# Designing a helical minibinder against a DUF2384 domain-containing protein

The site on this DUF2384 domain-containing protein from Alphaproteobacteria posed a problem of mixed chemistry. Its largely helical surface presented leucines interspersed with acidic, basic and neutral polar side chains, so a binder had to cover nonpolar patches while accommodating the groups around them. The structures and outcomes described here all came from computation, and are plausible predictions that no experiment has checked.

Target sequence: MPHDPMPEDHASLAEPALRLFFKIATLWSMTEAEQFGALGISSQTTLQHWRTGRMYGFGEDQLQRVSYVLGIYKAINTLLPDPIRADQWIRRPNSAPLFRGRSAIDLIASGSLTDLAAVRHYLDAQLER

Starting binder, 83 residues: DEDEDDARIRRKRRRKIIKKVFKIIIKEVEKFLKALKKLKKNGGSGYFERMYRILSFLYFFEMSRAFFPFDDDDEDDDDAEID

Predicted starting complex, target first:
Amino acid sequence: MPHDPMPEDHASLAEPALRLFFKIATLWSMTEAEQFGALGISSQTTLQHWRTGRMYGFGEDQLQRVSYVLGIYKAINTLLPDPIRADQWIRRPNSAPLFRGRSAIDLIASGSLTDLAAVRHYLDAQLER
Amino acid sequence: DEDEDDARIRRKRRRKIIKKVFKIIIKEVEKFLKALKKLKKNGGSGYFERMYRILSFLYFFEMSRAFFPFDDDDEDDDDAEID
């Protein structure tokens, strides 16, 4: 077991953060590959451990990623109150400069924290229109 | 038309599932908020404060949706676009 866990206050957030993330992932019909890409991990084994409450390796990077996912969830459902249309939008190819023909889920699940942040900021700009 | 009826039935079923998920999300947000309140009382960091604000908004946002259930009337023509 690793001896460099995240701070004790962060450890108490791992389970509630992941439980909420998994519910959003269900709503967005995310594959397991998309889920561990969004969480910034590289293995299905780690994801399965987290589903059963074994949170080793969950750290501040993961909390930050979940925070961006929550912000994206909030923004997209504000812009598109119909959740079926929200689900369609997240997967459709998008020609806007950020996406360059990729979908939002491609960026959310890329493994890049920068891509997650970019999607969040793009949606913030759409909310101001 | 049979294809249109099938599509309508699938949308209705998916909307019912989504409404159930929204209720679960409210419960999970509440659990997350309780955990954050405990940390804030014990001197949590500044990014925890930002997360607390997002979760508080989501809690009331999801409760608001519970009062205005998703309308399944003839919205086959979607004109809401995000560029």
């Amino acid at each position: 077991m690793p001896h460099d866990p995240m701070p004790e206050d962060h450890a108490s957030l791992a389970e509630p953060a992941l439980r909420l993330f998994f519910k959003i992932a269900t709503l967005w019909s995310m594959t397991e590959a998309e889920q561990f890409g969004a969480l910034g991990i590289s293995s299905q084994t780690t994801l399965q451990h987290w589903r059963t409450g074994r949170m080793y390796g969950f750290g501040e990077d993961q909390l930050q990623r979940v925070s961006y996912v929550l912000g994206i969830y909030k923004a997209i459902n504000t812009l598109l109150p119909d959740p079926i249309r929200a689900d369609q939008w997240i997967r459709r190819p998008n020609s806007a400069p950020l996406f360059r023909g990729r979908s939002a889920i491609d960026l959310i699940a890329s493994g890049s924290l920068t891509d997650l942040a970019a999607v969040r900021h793009y949606l913030d700009a759409q909310l101001e229109r | 038309d049979e294809d249109e009826d099938d599509a309508r039935i699938r949308r209705k079923r998916r909307r019912k599932i989504i409404k159930k998920v929204f209720k679960i999300i409210i419960k999970e947000v509440e659990k997350f908020l309780k955990a954050l309140k405990k940390l804030k009382k014990n001197g949590g960091s500044g990014y925890f404060e930002r997360m607390y604000r997002i979760l508080s908004f989501l809690y009331f946002f999801e409760m608001s949706r519970a009062f205005f259930p998703f309308d399944d009337d003839d919205e086959d023509d979607d004109d809401a676009e995000i560029d």

The binder met the target mainly through two helices. Each step mutated the current lead, meaning the best design so far, and was judged against it. Mutations always refer to the binder.

## Step 1: R65Y

Arg65, in the binder's second helix, hydrogen-bonded to the target's Tyr73 and Asn77. With tyrosine in its place, the design was predicted to bind worse, and the starting sequence remained the current lead. The variant had no reliable pose. A rigid phenol probably could not reproduce the reach and hydrogen-bond geometry of arginine.

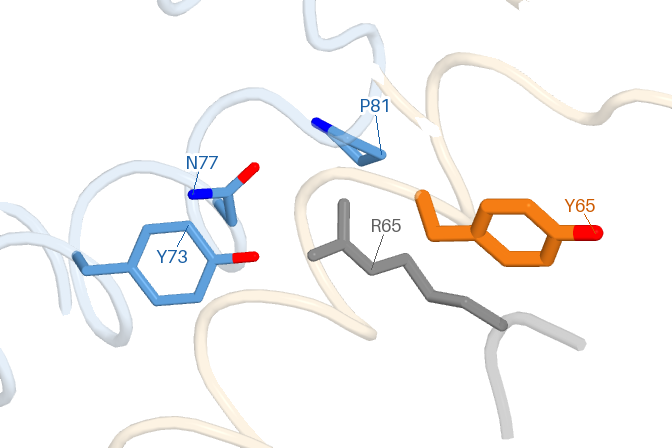
R65Y laid onto the earlier pose, with the old side chain in gray, the new one in orange and the target's Tyr73, Asn77 and Pro81 in blue. Only one of the repeated predictions is pictured each time, with dashes for its possible hydrogen bonds; only those that persist from model to model count as bonds in the text.

## Step 2: L55I

Leu55, also in the second helix, rested against the target's Leu70. The change to isoleucine was predicted to be deleterious and was dropped. The complex could not be modelled with confidence. Since the two residues are isomers, shape was the likely issue: isoleucine branches closer to the backbone and may have fitted this spot less well.

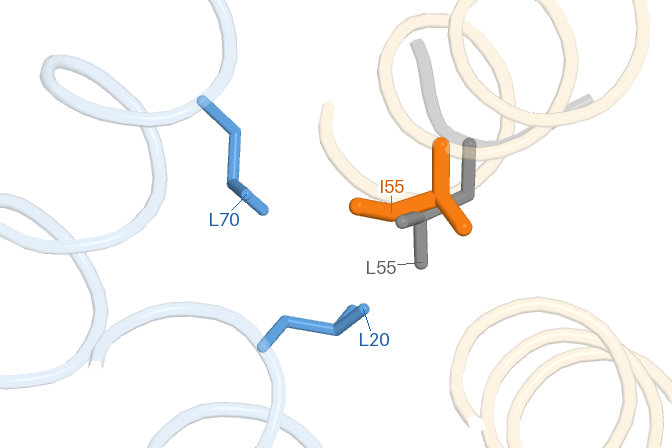
L55I beside the target's Leu20 and Leu70.

## Step 3: R50D/M51I

In the second helix, Arg50 had no lasting contact with the target, while Met51 lay against the target's Leu63. The double mutant outperformed the current lead in silico and replaced it.

Asp50 formed a salt bridge with the target's Arg120, and Ile51 touched Ser67 as well as Leu63. Reversing the charge near an arginine could have helped, as could a less flexible hydrophobic side chain. Neither mutation was tested alone, so the credit could not be divided.

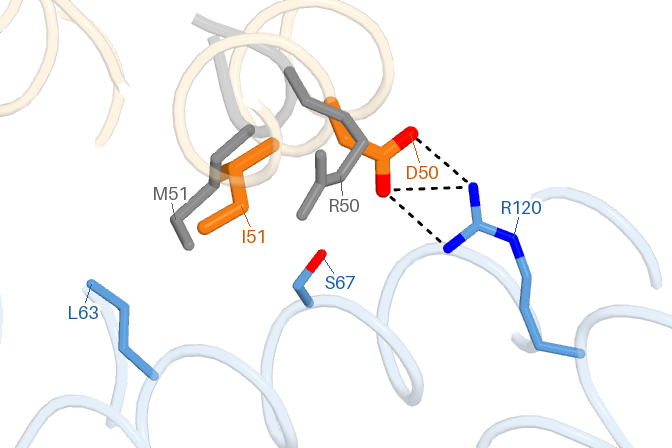
R50D/M51I with the target's Leu63, Ser67 and Arg120.

## Step 4: I25A

Ile25, in the first helix, sat among the target's Leu20, Lys23 and Leu27. The alanine variant was expected to be a much weaker binder and was discarded. No dependable pose emerged, probably because a methyl group left a gap where isoleucine had covered the leucines and the aliphatic stem of the lysine.

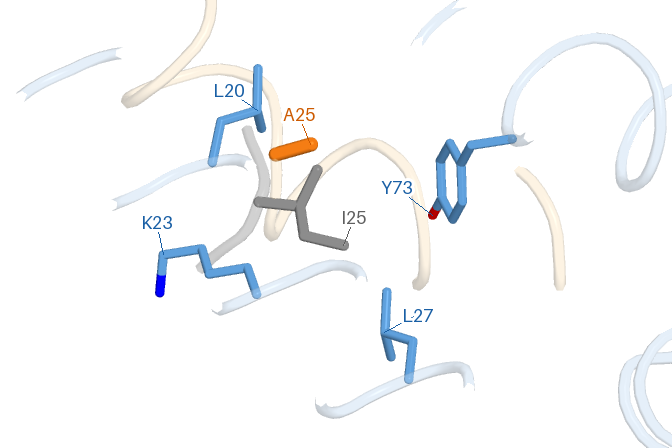
I25A and the target's Leu20, Lys23, Leu27 and Tyr73.

## Step 5: R14F/F22N

Both positions lay in the first helix. Arg14 leaned on the target's Ile84 and paired with its Asp87, while Phe22 covered its Leu27 and Pro83. Together the mutations were expected to reduce affinity, so neither was kept.

The binder's placement became uncertain. A salt bridge had been removed and a large ring exchanged for a short polar amide, and this step alone could not show which mattered.

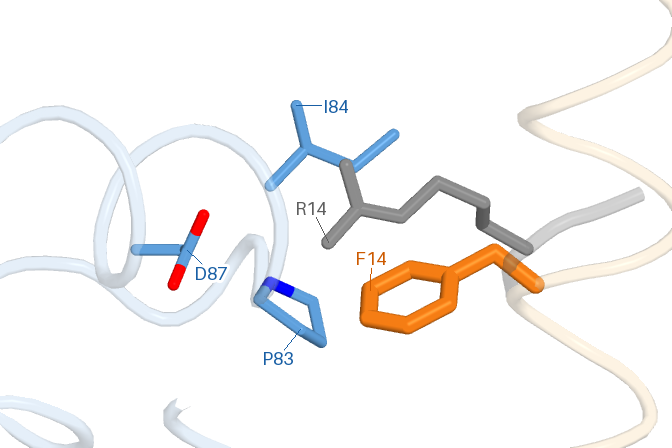
R14F, one of the two mutations, near the target's Pro83, Ile84 and Asp87.

## Step 6: I54T/R65I

The binder's Ile54 contacted the target's Leu70 and Gly71, and Arg65 hydrogen-bonded to its Tyr73 and Asn77. This variant underperformed by a wide margin in silico, leaving the current lead unchanged.

There was no trustworthy pose to inspect. Threonine offers less nonpolar surface than isoleucine, and an isoleucine side chain cannot make arginine's hydrogen bonds. The latter fitted the result of step 1, although either mutation could have contributed.

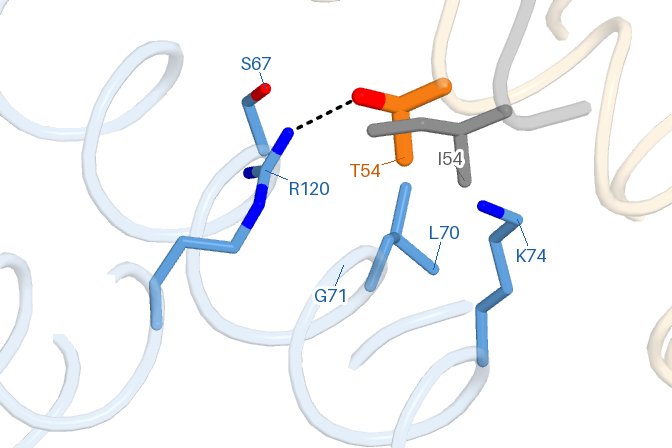
I54T, one of the two mutations, with the target's Ser67, Leu70, Gly71, Lys74 and Arg120.

## Step 7: R15Q

Arg15, in the first helix, formed a salt bridge with Asp82 in a loop of the target. Glutamine was predicted to be neutral and was not adopted. Gln15 made no persistent target contact, which suggested that the salt bridge had been worth little, as is common for ion pairs exposed to water.

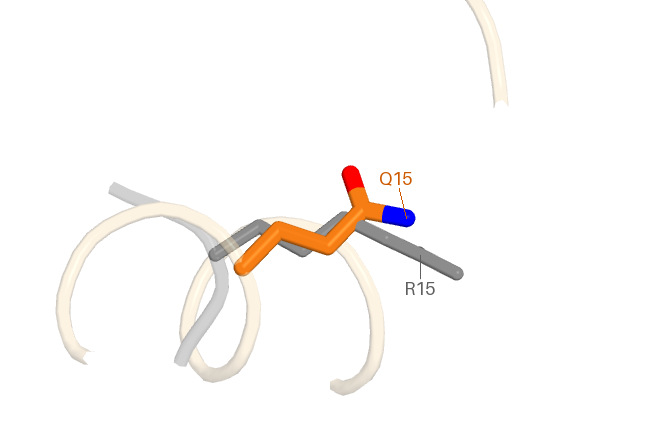
R15Q with the old binder laid onto the new pose, where no target residue was close enough to be drawn.

## Step 8: F32Y/E62R

Phe32, in the first helix, nestled against the target's Leu13, Pro16, Ala17 and Leu70. Glu62, in the second, hydrogen-bonded to the target's Tyr73. The pair of mutations was predicted to be strongly deleterious and was rejected.

The variant did not settle into a credible pose. Tyrosine may have pushed a hydroxyl into a nonpolar patch, while arginine replaced a hydrogen-bond acceptor with a positively charged donor. Their effects could not be separated here.

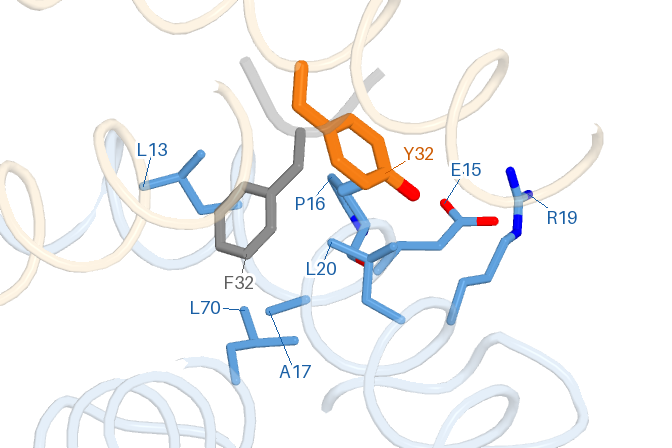
F32Y, one of the two mutations, among target residues including Leu13, Pro16, Ala17 and Leu70.

## Step 9: L39Y/E62P

Leu39, in a binder loop, touched the target's Leu13, and Glu62 supplied the hydrogen bond to its Tyr73. The resulting design was predicted to bind worse and was set aside.

The pose shifted. Tyr39 lay against the target's His10, and Pro62 had no stable partner. The binder's Ile25 gained contact with Tyr73 and its Arg65 with Pro81 and Pro83, but Phe22 left Leu27 and Pro83, and Ile54 left Gly71. Proline removed the hydrogen bond and may have distorted the helix, though L39Y could have shared the blame.

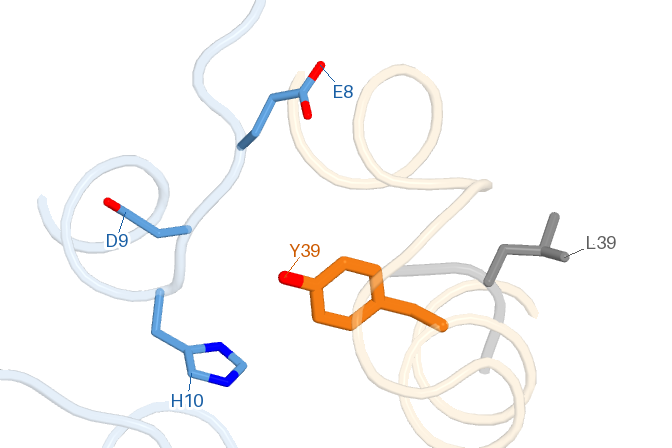
L39Y, with the old binder laid onto the new pose, near the target's Glu8, Asp9 and His10.

## Step 10: E62K

Here Glu62, the partner of the target's Tyr73, was mutated on its own. Lysine was expected to reduce affinity sharply and was not retained.

No convincing pose was found. All the replacements tried at this position removed the carboxylate, and all belonged to poorer designs. Lysine and arginine also brought positive charge close to the binder's own Arg65 and toward the target's Lys74 region, which may have added to the cost.

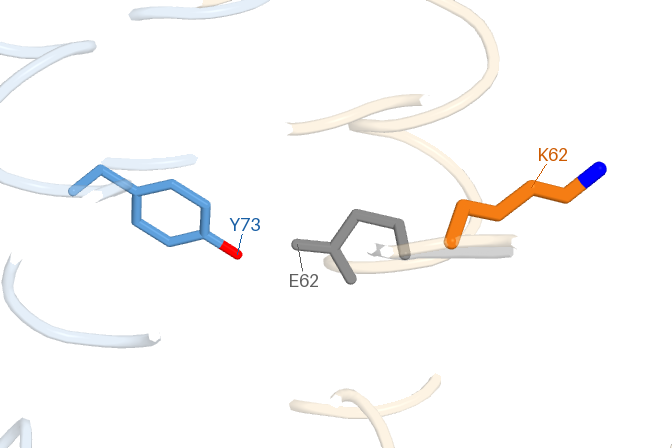
E62K opposite the target's Tyr73.

## Step 11: R14F

The binder's Arg14, which touched the target's Ile84 and paired with its Asp87, was now changed alone. The variant performed about as well as the current lead in silico and did not displace it.

Phe14 kept the Ile84 contact without the salt bridge, so that ion pair appeared dispensable. This pointed to F22N, alone or in combination, as the likely cause of the decline in step 5.

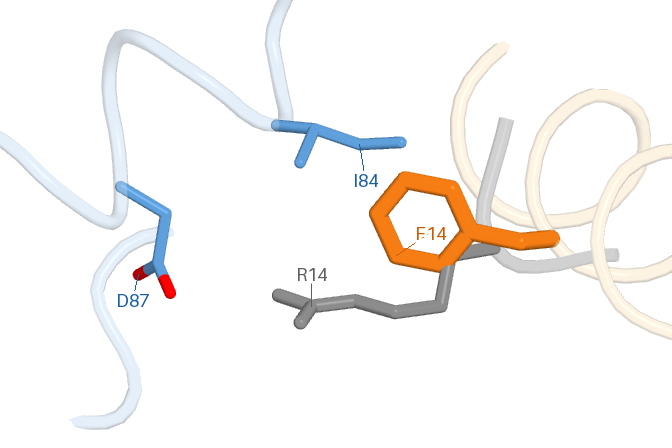
R14F next to the target's Ile84 and Asp87.

## Step 12: F57V

Phe57, in the second helix, lay against the target's Lys74. With valine there, the design was predicted to bind far worse, and the mutation was abandoned. The model could not place the variant reliably. An aromatic ring can cover a lysine's methylene groups and attract its charge, whereas valine was probably too short to offer comparable contact.

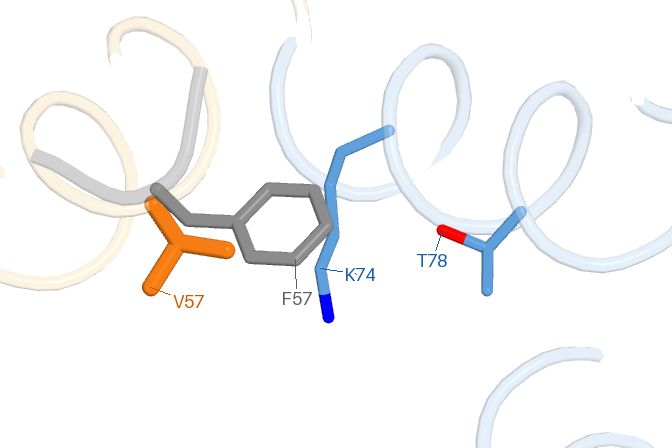
F57V with the target's Lys74 and Thr78.

## Step 13: R15L

The binder's Arg15, still paired with the target's Asp82, was replaced by leucine. This mutation was expected to enhance affinity greatly, and the variant became the current lead.

Leu15 packed against the target's Pro83 and Ile84. The binder's Arg11 took over the Asp82 salt bridge and its Phe70 gained contact with Pro83, while Phe22 lost touch with Leu27. Because glutamine had made no difference, the gain probably came from covering the nonpolar patch rather than from simply removing arginine.

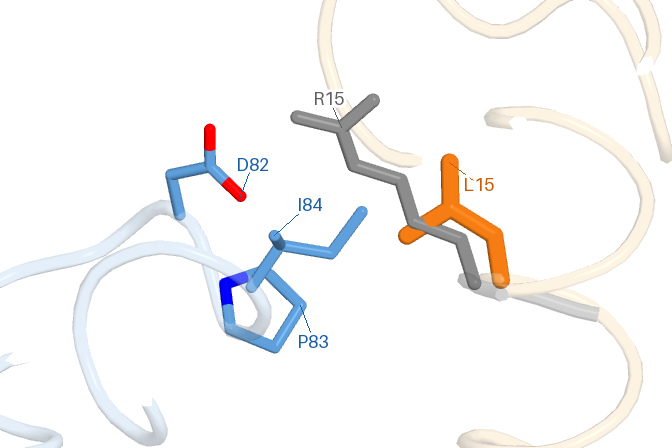
R15L beside the target's Asp82, Pro83 and Ile84.

## Step 14: Y47L

Tyr47, in the second helix, contacted the target's Leu63. Leucine was predicted to be beneficial and was carried into the new current lead. Leu47 kept that contact and added one with the target's Gln64. The smaller aliphatic side chain may have sat more snugly against this helix than the phenol ring had.

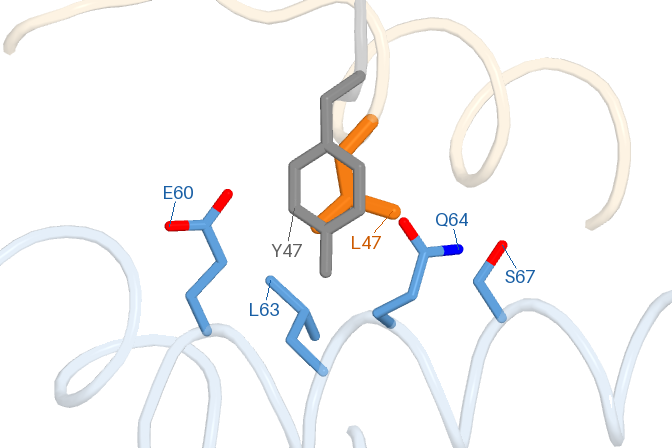
Y47L near the target's Glu60, Leu63, Gln64 and Ser67.

## Step 15: F61I

Phe61, in the second helix, rested on the target's Asn77. Isoleucine left the expected affinity essentially unchanged and was not taken up.

Ile61 only grazed the target's Lys74 and Thr78, while the binder's Ile54 gained contact with Gly71 and its Leu58 with Leu70. Either the ring had contributed little or these adjustments made up for it.

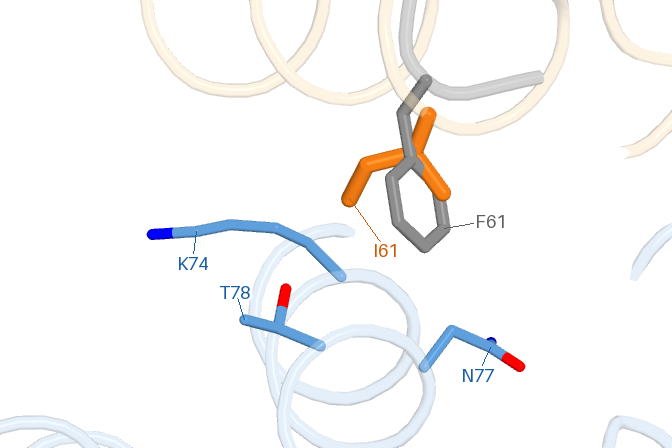
F61I with the target's Lys74, Asn77 and Thr78.

## Step 16: L58I

The binder's Leu58 sat against the target's Tyr73 and Lys74. Its isomer was predicted to bind about equally well, so the current lead stood.

Ile58 kept both contacts and also reached Leu70. Elsewhere, the binder's Ile25, Ile54 and Leu55 picked up Tyr73, Gly71 and Leu70 respectively, while Glu62 lost its packing against Tyr73 and Arg65 against Asn77. These changes may have cancelled out. The same swap had been unfavorable at position 55, so its effect depended on the surroundings.

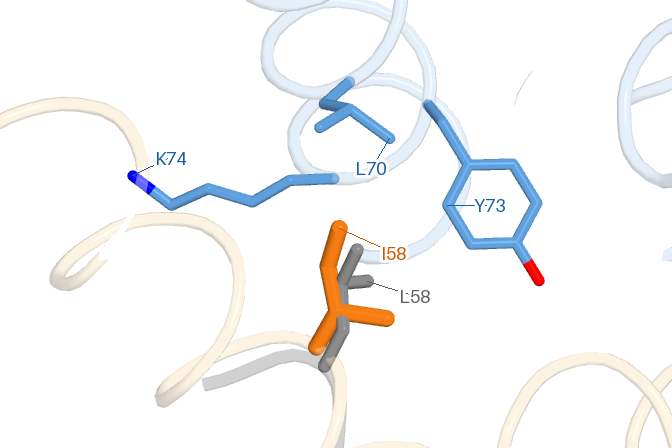
L58I among the target's Leu70, Tyr73 and Lys74.

## Step 17: F22K/F61I

In the current lead, Phe22 touched the target's Pro83 and Phe61 its Asn77. Changing both was predicted to be neutral, and neither mutation was kept.

Lys22 hydrogen-bonded to the target's Tyr73 and Asn77, and Ile61 again just brushed Lys74 and Thr78. The binder's Arg65 lost its bond to Tyr73 but gained one to the Asn77 backbone, while Ile25 gained contact with Lys23 and Ile54 with Gly71. Lysine's reach may have let it trade packing for hydrogen bonds in a way the shorter asparagine of step 5 could not, although the two were tested in different backgrounds.

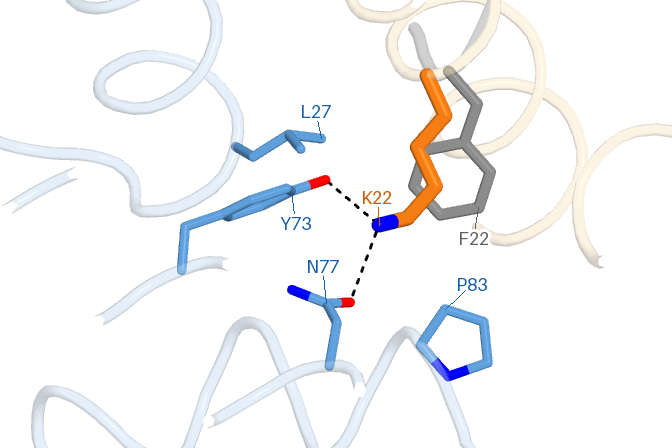
F22K, one of the two mutations, with the target's Leu27, Tyr73, Asn77 and Pro83.

## The best design

The lead from step 14, carrying R15L, Y47L, R50D and M51I, was the best overall. It had a confidently modelled interface and was predicted to bind far better than the starting design.

Final sequence: DEDEDDARIRRKRRLKIIKKVFKIIIKEVEKFLKALKKLKKNGGSGLFEDIYRILSFLYFFEMSRAFFPFDDDDEDDDDAEID

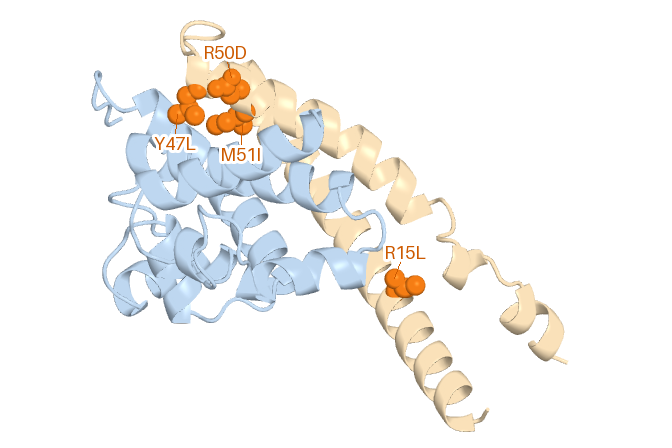
The final complex, with the target in pale blue, the binder in pale orange and the side chains that differ from the start as orange spheres.

## What the predictions favored at this site

The predictions favored well-fitted nonpolar side chains along both binder helices. In the first, these were leucine at 15 against the target's Pro83 and Ile84, and isoleucine at 25, whose bulk mattered earlier even though it made no steady contact in the final model. Phe32 covered the target's Leu13, Pro16 and Ala17. In the second helix, leucine at 47 faced the target's Leu63, Ile54 lay on its Leu70, and phenylalanine at 57 covered its Lys74. Isoleucine at 51 and aspartate at 50 were favored as a pair, though the salt bridge to Arg120 did not persist in the final model.

The polar contacts that appeared most worth keeping were those of the binder's Glu62 and Arg65 with the target's Tyr73 and Asn77. The original salt bridges from positions 14 and 15 seemed expendable, and positions 58 and 61 tolerated isoleucine.

The predictions argued against shrinking the side chains at 25 and 57, placing isoleucine at 55, putting a positive charge at 62, or giving 65 a side chain unable to match arginine's hydrogen bonds. Asparagine at 22, tyrosine at 32 or 39, threonine at 54 and proline at 62 also warranted caution, but were seen only alongside other mutations.